The target is a polymorphic toxin type 30 domain-containing protein from Acinetobacter nosocomialis, and the sequence used here may be just one domain of it. Its binding site combined a patch of strands, carrying Tyr25, Trp27, Val37, Ile39, Val60 and Met67, with neighbouring loops, notably the stretch from Ile96 to Pro105.

The target sequence: MPQDAKRRKLTLPAAGTTDDYGYEYKWSTDKGTTQTVRIHGPDDHAPNGANAKDGWIVRVMDGKKSMDVNGNYHPPGIFNSNSPSYDPVKINDVHIPIKKPTVFPEGN

The starting design, a helical minibinder of 87 residues: NIENLTPKEAAKLHKFMAFIYRLLLEGARDRARAAGLTGVTDYELKKEAFAVFKNNMRKLFGDTPAVNELMRRIALEYGLNPAEVLQ

The two are predicted to dock like this:
């Protein structure tokens, strides 16, 4: 765990889940930016075929930028349908499929 | 970028990084099983998951000797060749 990482429990985004939805880990860099690892379960409101609907995912973020499986960062505007950066394919790509964790590490 | 770690800091970061790799690997195993991919070996799944892991950890924490050493240890723990997977 990064030295100053704080863990936060996530609220359920979708009706019908009975388990803990997930956790978010945040820490600050020496430059004052925030880095985030966010792990959560399926979201019933996600589009059919999306990674976030099909199972558990991890998001890896540096500031407001989200990382895909290749390590490429994408700007937050990919999420905004009113932005020229809006890109549903990239939105899906930054939700990296994982297995449901059985144990979540403690924060600091 | 993470340049230097005390032993306690290294142990904590190693544990977190290993947790992430395990989730990626197990997820890859589940998807292969669900897709009926009988021709893909577990060793290949380990390498594919490790590539995702490496790309993310180097960008997030830095491509530094300290971070690469932790990834080398995790590769060895899973039976991978560090020279092959940490290119």
């Amino acid at each position: 765990m990064p030295q100053d990482a704080k863990r936060r429990k996530l609220t359920l985004p979708a009706a019908g889940t009975t388990d803990d939805y997930g956790y978010e880990y945040k820490w600050s860099t020496d430059k004052g930016t925030t880095q985030t690892v966010r792990i959560h379960g399926p979201d019933d409101h996600a589009p059919n075929g999306a990674n976030a609907k099909d199972g558990w995912i991890v998001r890896v973020m540096d500031g407001k930028k989200s990382m895909d499986v290749n390590g490429n960062y994408h700007p937050p505007g990919i999420f905004n349908s009113n932005s020229p950066s809006y890109d549903p394919v990239k939105i899906n790509d930054v939700h990296i499929p994982i297995k449901k964790p059985t144990v979540f590490p403690e924060g600091n | 970028n993470i340049e230097n770690l005390t032993p306690k800091e290294a142990a904590k970061l190693h544990k977190f990084m290993a947790f992430i790799y395990r989730l990626l690997l197990e997820g890859a195993r589940d998807r292969a099983r669900a897709a009926g991919l009988t021709g893909v070996t577990d060793y290949e799944l380990k390498k594919e998951a490790f590539a995702v892991f490496k790309n993310n950890m180097r960008k997030l924490f830095g491509d530094t000797p300290a971070v690469n050493e932790l990834m080398r240890r995790i590769a060895l723990e899973y039976g991978l060749n560090p020279a092959e997977v940490l290119q």

All the structures and outcomes here were computed, with no affinity measurements behind them. Each round made one or two changes to the working design, meaning the best one found up to that point.

The first round tried Arg22Ala in the binder's first helix, where the arginine only grazed the target's Thr102. One would expect this variant to bind far more weakly than the working design. It could not be placed reliably on the target. So light a contact does not explain the loss, though the arginine may have helped the binder hold its own shape.

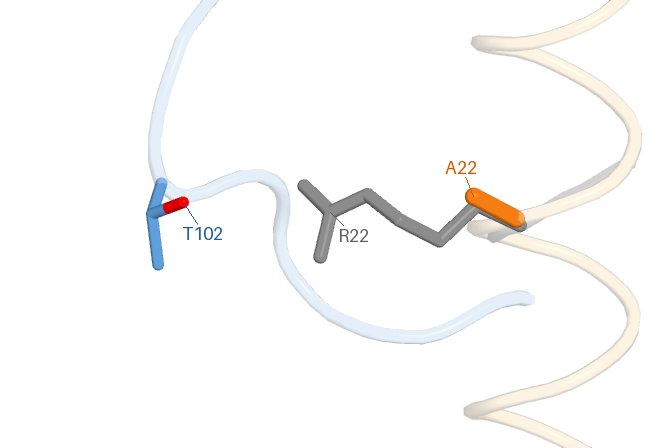
Arg22Ala beside the target's Thr102, with the old side chain in gray, the new one in orange and target residues in blue. Dashes in these pictures mark polar contacts in a single prediction; only those that persist from model to model count as bonds in the text.

Next came Phe19Met, on the same helix. The phenylalanine sat against the target's Ile39, Pro101, Phe104 and Pro105. With methionine there, predicted binding weakened sharply, and no dependable model of the complex emerged. Prolines and aromatic rings make good partners for a flat ring, which a flexible methionine probably could not imitate.

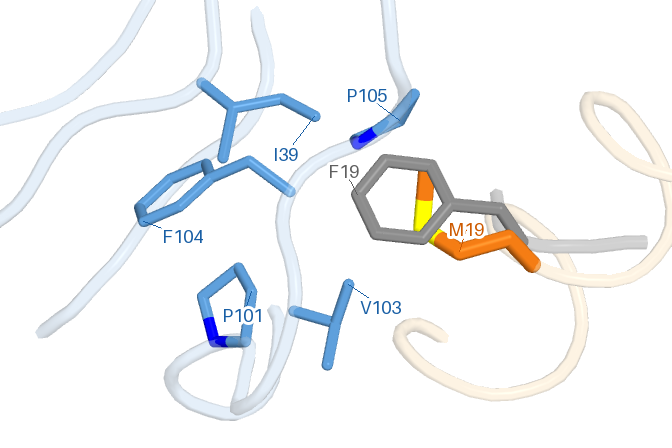
Phe19Met among the target's Ile39, Pro101, Phe104 and Pro105.

Round three combined Phe19Ile/Leu60Met. Phe19 had the partners just described, while Leu60, in the binder's second helix, lay against the target's Trp27, Gln35 and Val60 and hydrogen-bonded to Gln35 through its backbone. Against the working design, the pair greatly lowered predicted affinity and left the binder's position uncertain. Both changes altered the shape of a hydrophobic contact, and their effects could not be separated.

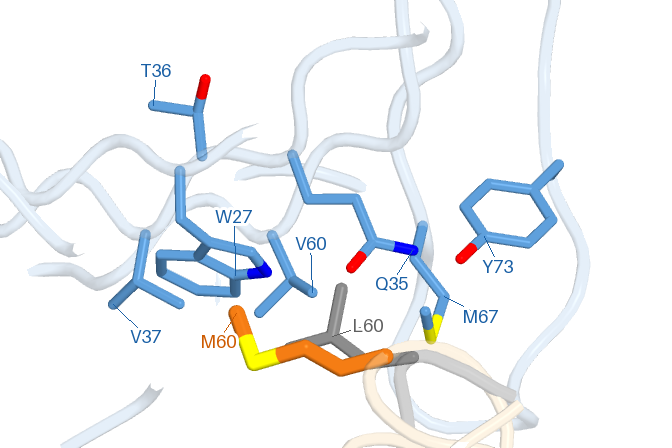
Leu60Met, overlaid on the working design's pose, near the target's Trp27, Gln35 and Val60.

Phe16Tyr added a hydroxyl to a first-helix ring that touched the target's Met1, Pro2, Tyr25 and Val37. Under this change, modelled binding was much worse, with no trustworthy arrangement of the two proteins. The hydroxyl may have lacked room or a hydrogen-bonding partner in these largely nonpolar surroundings.

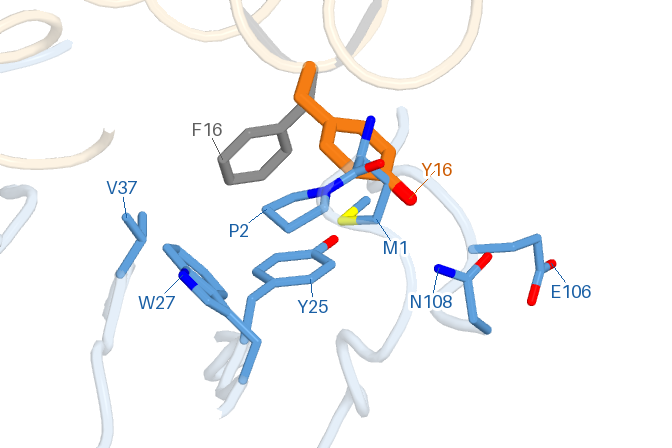
Phe16Tyr, overlaid on the working design's pose, with the target's Met1, Pro2, Tyr25 and Val37.

Round five tried Lys59Leu in the second helix, where the lysine rested on the target's Met67 and Gly71. Predicted binding went down steeply. The leucine kept both neighbours and added the target's Tyr73, including a hydrogen bond from its own backbone. Elsewhere, the binder's Lys12 and Arg31 gained hydrogen bonds, while its Asn55 lost one to the backbone of the target's Val69. These shifts do not readily account for so large a drop, and they show that extra contacts need not make a better design.

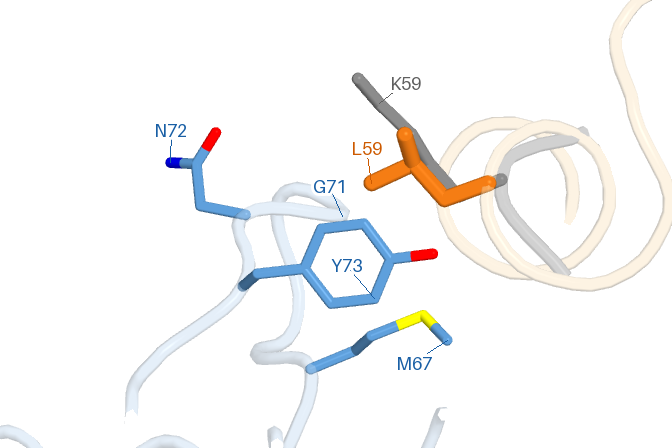
Lys59Leu next to the target's Met67, Gly71 and Tyr73.

Phe19Leu returned to the binder ring that lay among the target's Ile39, Pro101, Phe104 and Pro105. One would expect this variant to hold the target much less tightly than the working design. Its placement was unresolved, as it had been with methionine and in the pair containing isoleucine. Being hydrophobic was apparently not enough here, and the breadth of the ring seemed to matter.

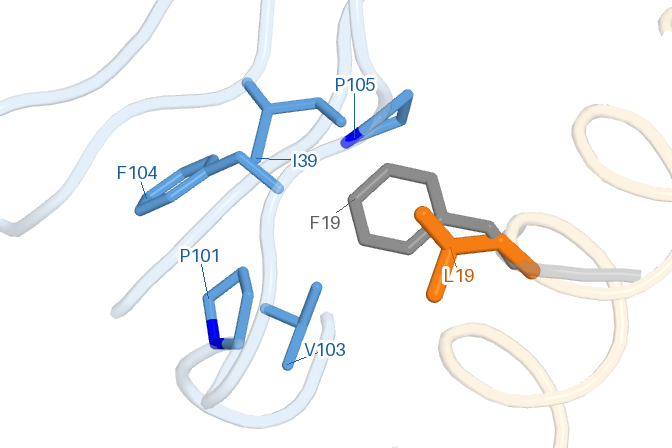
Phe19Leu with the target's Ile39, Pro101, Phe104 and Pro105.

Round seven paired Lys12Val/Leu60Val. The first-helix lysine touched the target's Met1 and shared a backbone hydrogen bond with it, and the leucine faced the target's Trp27, Gln35 and Val60. With the two valines, computed binding weakened greatly, and the model gave no reliable complex. Valine is short and branches close to the backbone, which suits helices poorly, so either change could have been responsible.

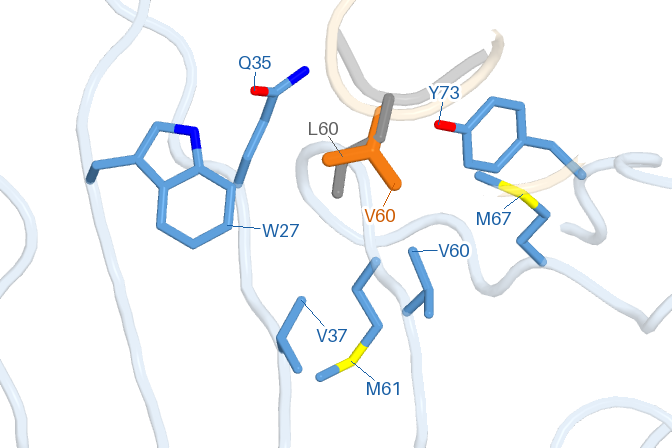
Leu60Val, overlaid on the working design's pose, facing the target's Trp27, Gln35 and Val60.

Leu23Phe enlarged a first-helix residue that nestled against the target's Ile98 and Pro101 and made a backbone-to-backbone hydrogen bond with its Lys99. Relative to the working design, this cut predicted affinity heavily. The binder found no clear seat on the target. Backbone hydrogen bonds need a close approach, and a bulkier side chain may have held the helix away from the loop.

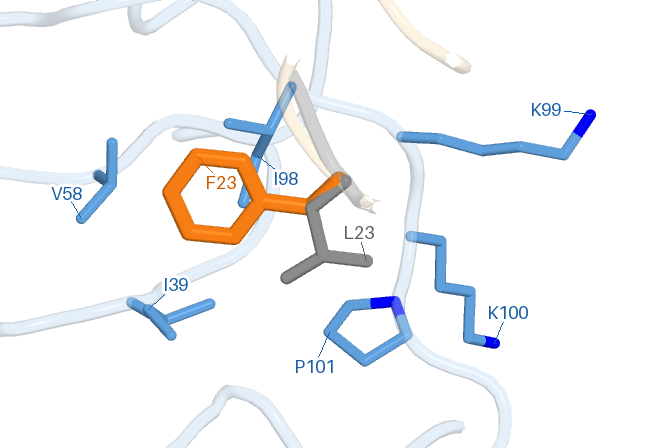
Leu23Phe, overlaid on the working design's pose, beside the target's Ile98, Lys99 and Pro101.

Round nine changed two neighbours, Lys59His/Leu60Tyr. The lysine had covered the target's Met67 and Gly71, and the leucine its Trp27, Gln35 and Val60. Under this pair, expected binding was far worse, and the binder's placement was again in doubt. Two adjacent rings might have crowded the strands, but this round could not assign blame to either.

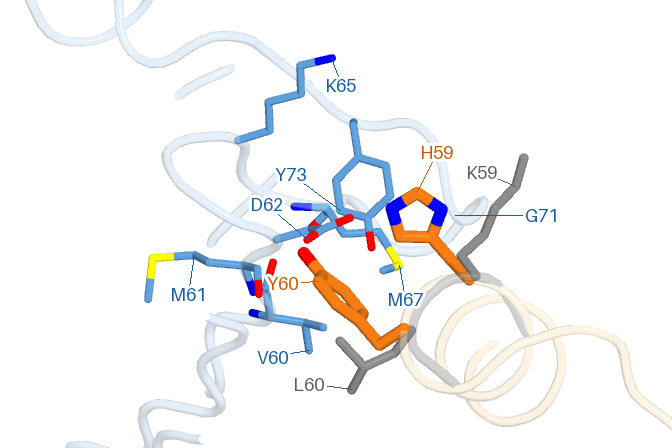
Lys59His/Leu60Tyr, overlaid on the working design's pose, near the target's Val60, Met67, Gly71 and Tyr73.

Leu60Tyr was then tried alone, replacing the same contact with the target's Trp27, Gln35 and Val60. Predicted binding fell a long way, without a credible bound structure. The tyrosine was therefore enough to produce a large loss by itself, perhaps because it was too big for the space. The effect of the histidine remained unknown.

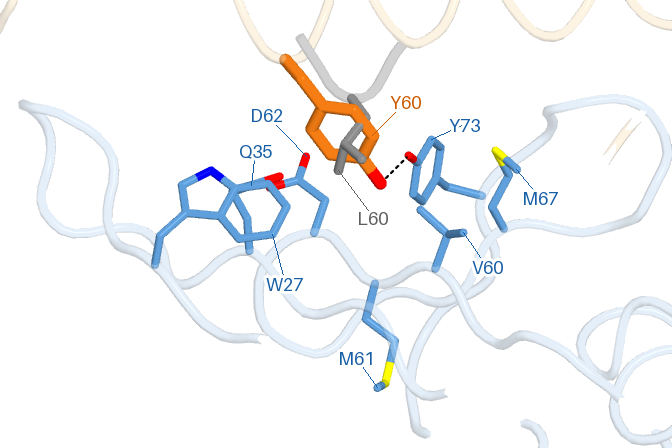
Leu60Tyr among the target's Trp27, Gln35, Val60 and Met67.

Round eleven tried Ala83Asp in the binder's fourth helix, at a position with no lasting contact with the target. One would expect this variant to bind more tightly than the working design, and it was carried forward. The aspartate stayed clear of the target too, and the only new contact was between the binder's Leu13 and the target's Met1. That hardly explains the gain, which may have come indirectly through the binder's fold or surface charge.

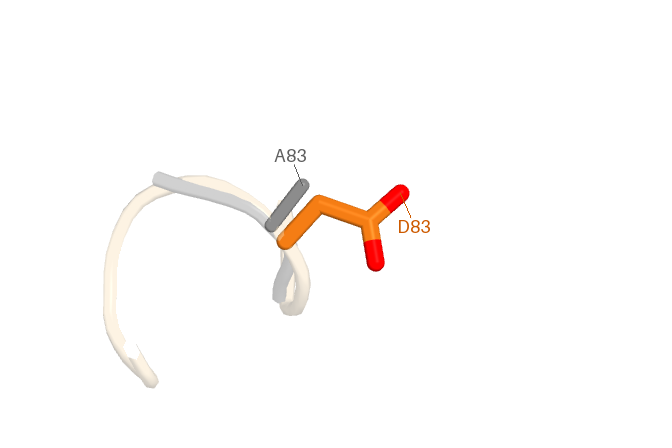
Ala83Asp, with no target residue close enough to be drawn.

Asn56Phe changed a second-helix residue that touched the target's Met67 and hydrogen-bonded to the backbone of its Asp68. With phenylalanine, predicted binding improved, and the change joined Ala83Asp in the working design. The hydrogen bond was gone, but the ring kept Met67 and reached the target's Val60 and Ile96 as well. The asparagine had apparently left a hydrophobic patch underfilled, and covering it was probably worth more than the polar contact.

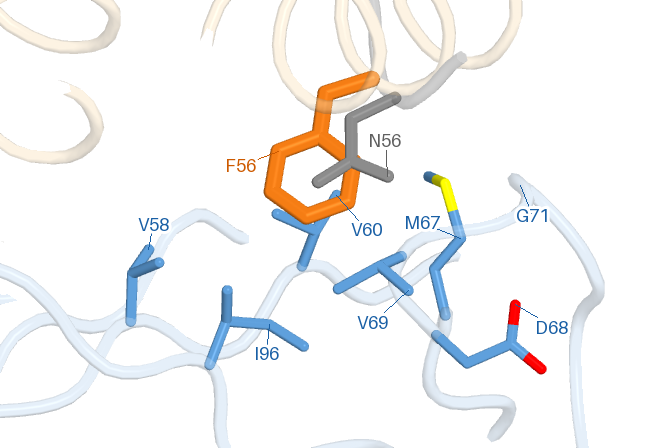
Asn56Phe with the target's Val60, Met67, Asp68 and Ile96.

Round thirteen combined Asn1Ser/Lys47Glu, at the binder's N-terminus and in its second helix. Neither original residue consistently touched the target. Measured against the working design in the model, the pair raised predicted affinity, and both changes were kept. The serine just brushed the target's Asp30, and the glutamate made no regular contact, so the interface offered little explanation. Like Ala83Asp, the pair made the binder more negative, but neither charge nor either individual change could be credited.

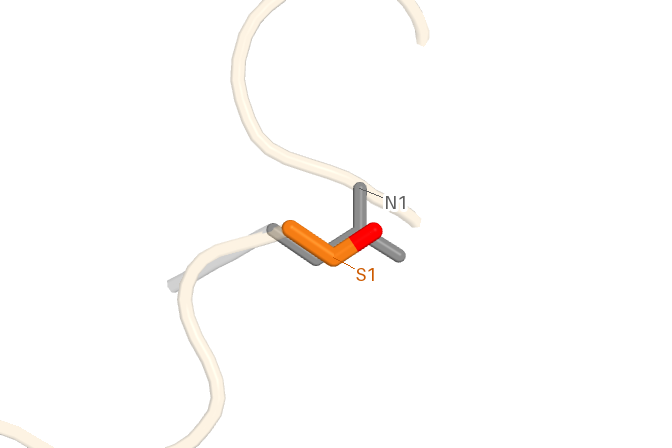
Asn1Ser, with no target residue near enough to be shown.

Leu60Thr put a small polar side chain where the binder's leucine met the target's Trp27, Gln35 and Val60. Under this change, modelled binding was much worse. The threonine retained only Trp27, losing the other partners and the backbone hydrogen bond to Gln35, although the binder's Phe16 picked up the target's Pro105. Together with the tyrosine result and the pairs containing methionine or valine, this suggested a spot closely fitted to leucine's size and shape.

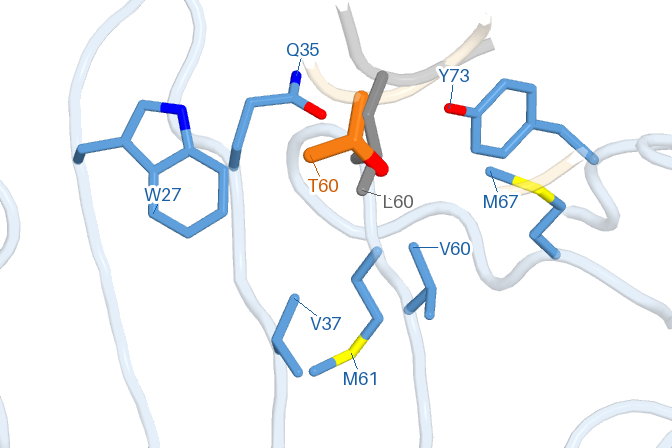
Leu60Thr opposite the target's Trp27, Gln35 and Val60.

Round fifteen tried Gly27Arg in the first helix, where the glycine made only glancing contact with the target's Ile98 and Lys99. Predicted binding went down, though less severely than in the earlier losses. The arginine lay along the target's Ile96 and Pro97 and hydrogen-bonded to the Pro97 backbone, and the binder's Leu23 and Phe56 gained neighbours.

However, the binder's Leu23 lost its backbone hydrogen bond to the target's Lys99, its Asp30 lost a salt bridge to that lysine, and its Leu24 came away from Ile98. Glycine had probably left room for the target's loop to lie close, and the arginine seemed to displace it.

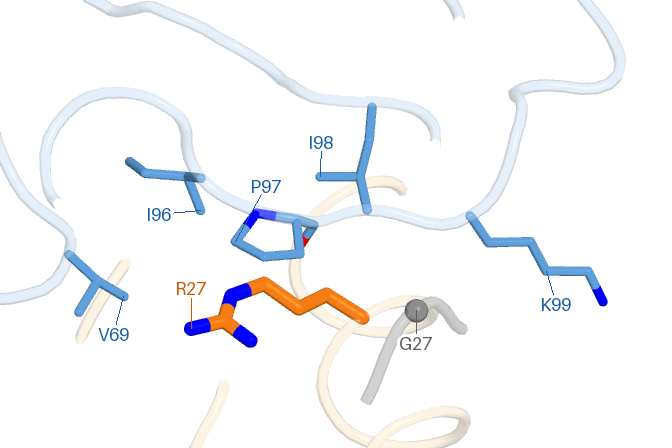
Gly27Arg alongside the target's Ile96, Pro97, Ile98 and Lys99.

Round sixteen combined Ser1His/Leu23Lys. The serine had skimmed the target's Asp30, while the leucine touched its Ile98 and Pro101 and bonded to the Lys99 backbone. One would expect this variant to bind far more weakly than the working design.

The histidine made no persistent contact. The lysine preserved the leucine's interactions and also leaned on the target's Lys99. Elsewhere, the binder's Phe16 traded the target's Tyr25 for Pro105, and its Leu60 reached Val37. A positive charge beside hydrophobic residues and another lysine is a plausible cause of the loss, but the histidine's share was not isolated.

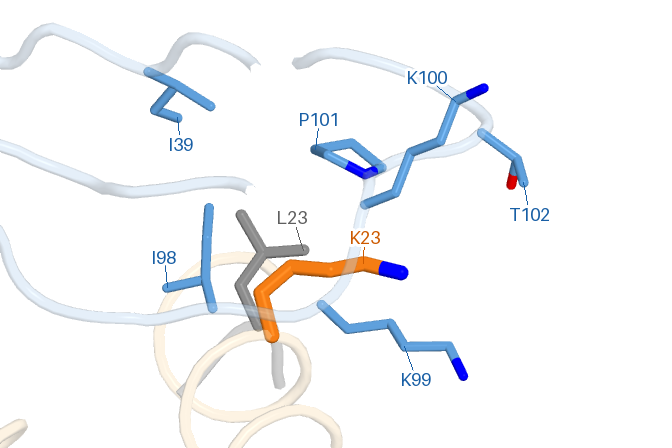
Leu23Lys near the target's Ile98, Lys99, Lys100 and Pro101.

The best design overall was the one from round thirteen, carrying Asn1Ser/Lys47Glu/Asn56Phe/Ala83Asp. It was predicted to bind far better than the starting design, and its interface was modelled with confidence.

Its sequence: SIENLTPKEAAKLHKFMAFIYRLLLEGARDRARAAGLTGVTDYELKEEAFAVFKNFMRKLFGDTPAVNELMRRIALEYGLNPDEVLQ

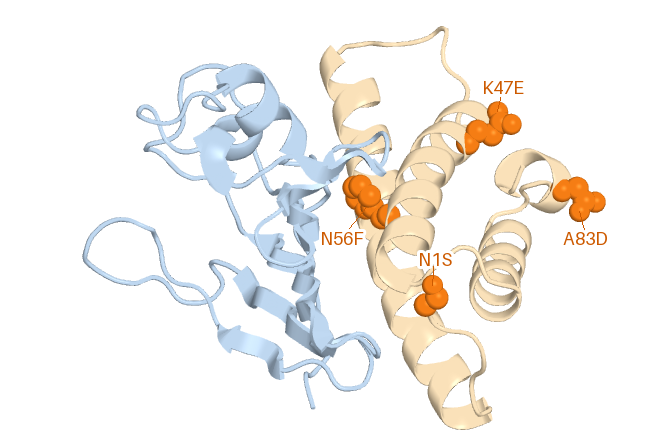
The whole final complex, with the target in pale blue, the binder in pale orange and the side chains that differ from the start as orange spheres.

For this target, the predictions favored closely fitted hydrophobic side chains on two binder helices. On the first, they favored phenylalanine at position 16 against the target's Tyr25, Trp27 and Val37, phenylalanine at 19 among its Ile39, Pro101, Phe104 and Pro105, and leucine at 23 against its Ile98 and Pro101. Glycine at 27 seemed to leave space for that loop, whose Lys99 was held by the binder's Leu23 backbone and Asp30 side chain.

On the second helix, they favored phenylalanine at 56 over the target's Val60, Met67 and Ile96, lysine at 59 along its Met67, Gly71 and Tyr73, and leucine at 60 against its Trp27, Gln35 and Val60. The binder's Val52, Asn55 and Phe61 rounded out this face but were never varied.

The predictions argued against losing the ring at 19, adding a hydroxyl at 16, adding bulk at 23 or 27, resizing Leu60, or treating Arg22 and Lys59 as dispensable. The one gain with a clear structural explanation came from filling a hydrophobic patch that a polar residue had only partly covered. Designs with acidic residues at 47 and 83, away from the interface, were also favored, for reasons the contacts left open.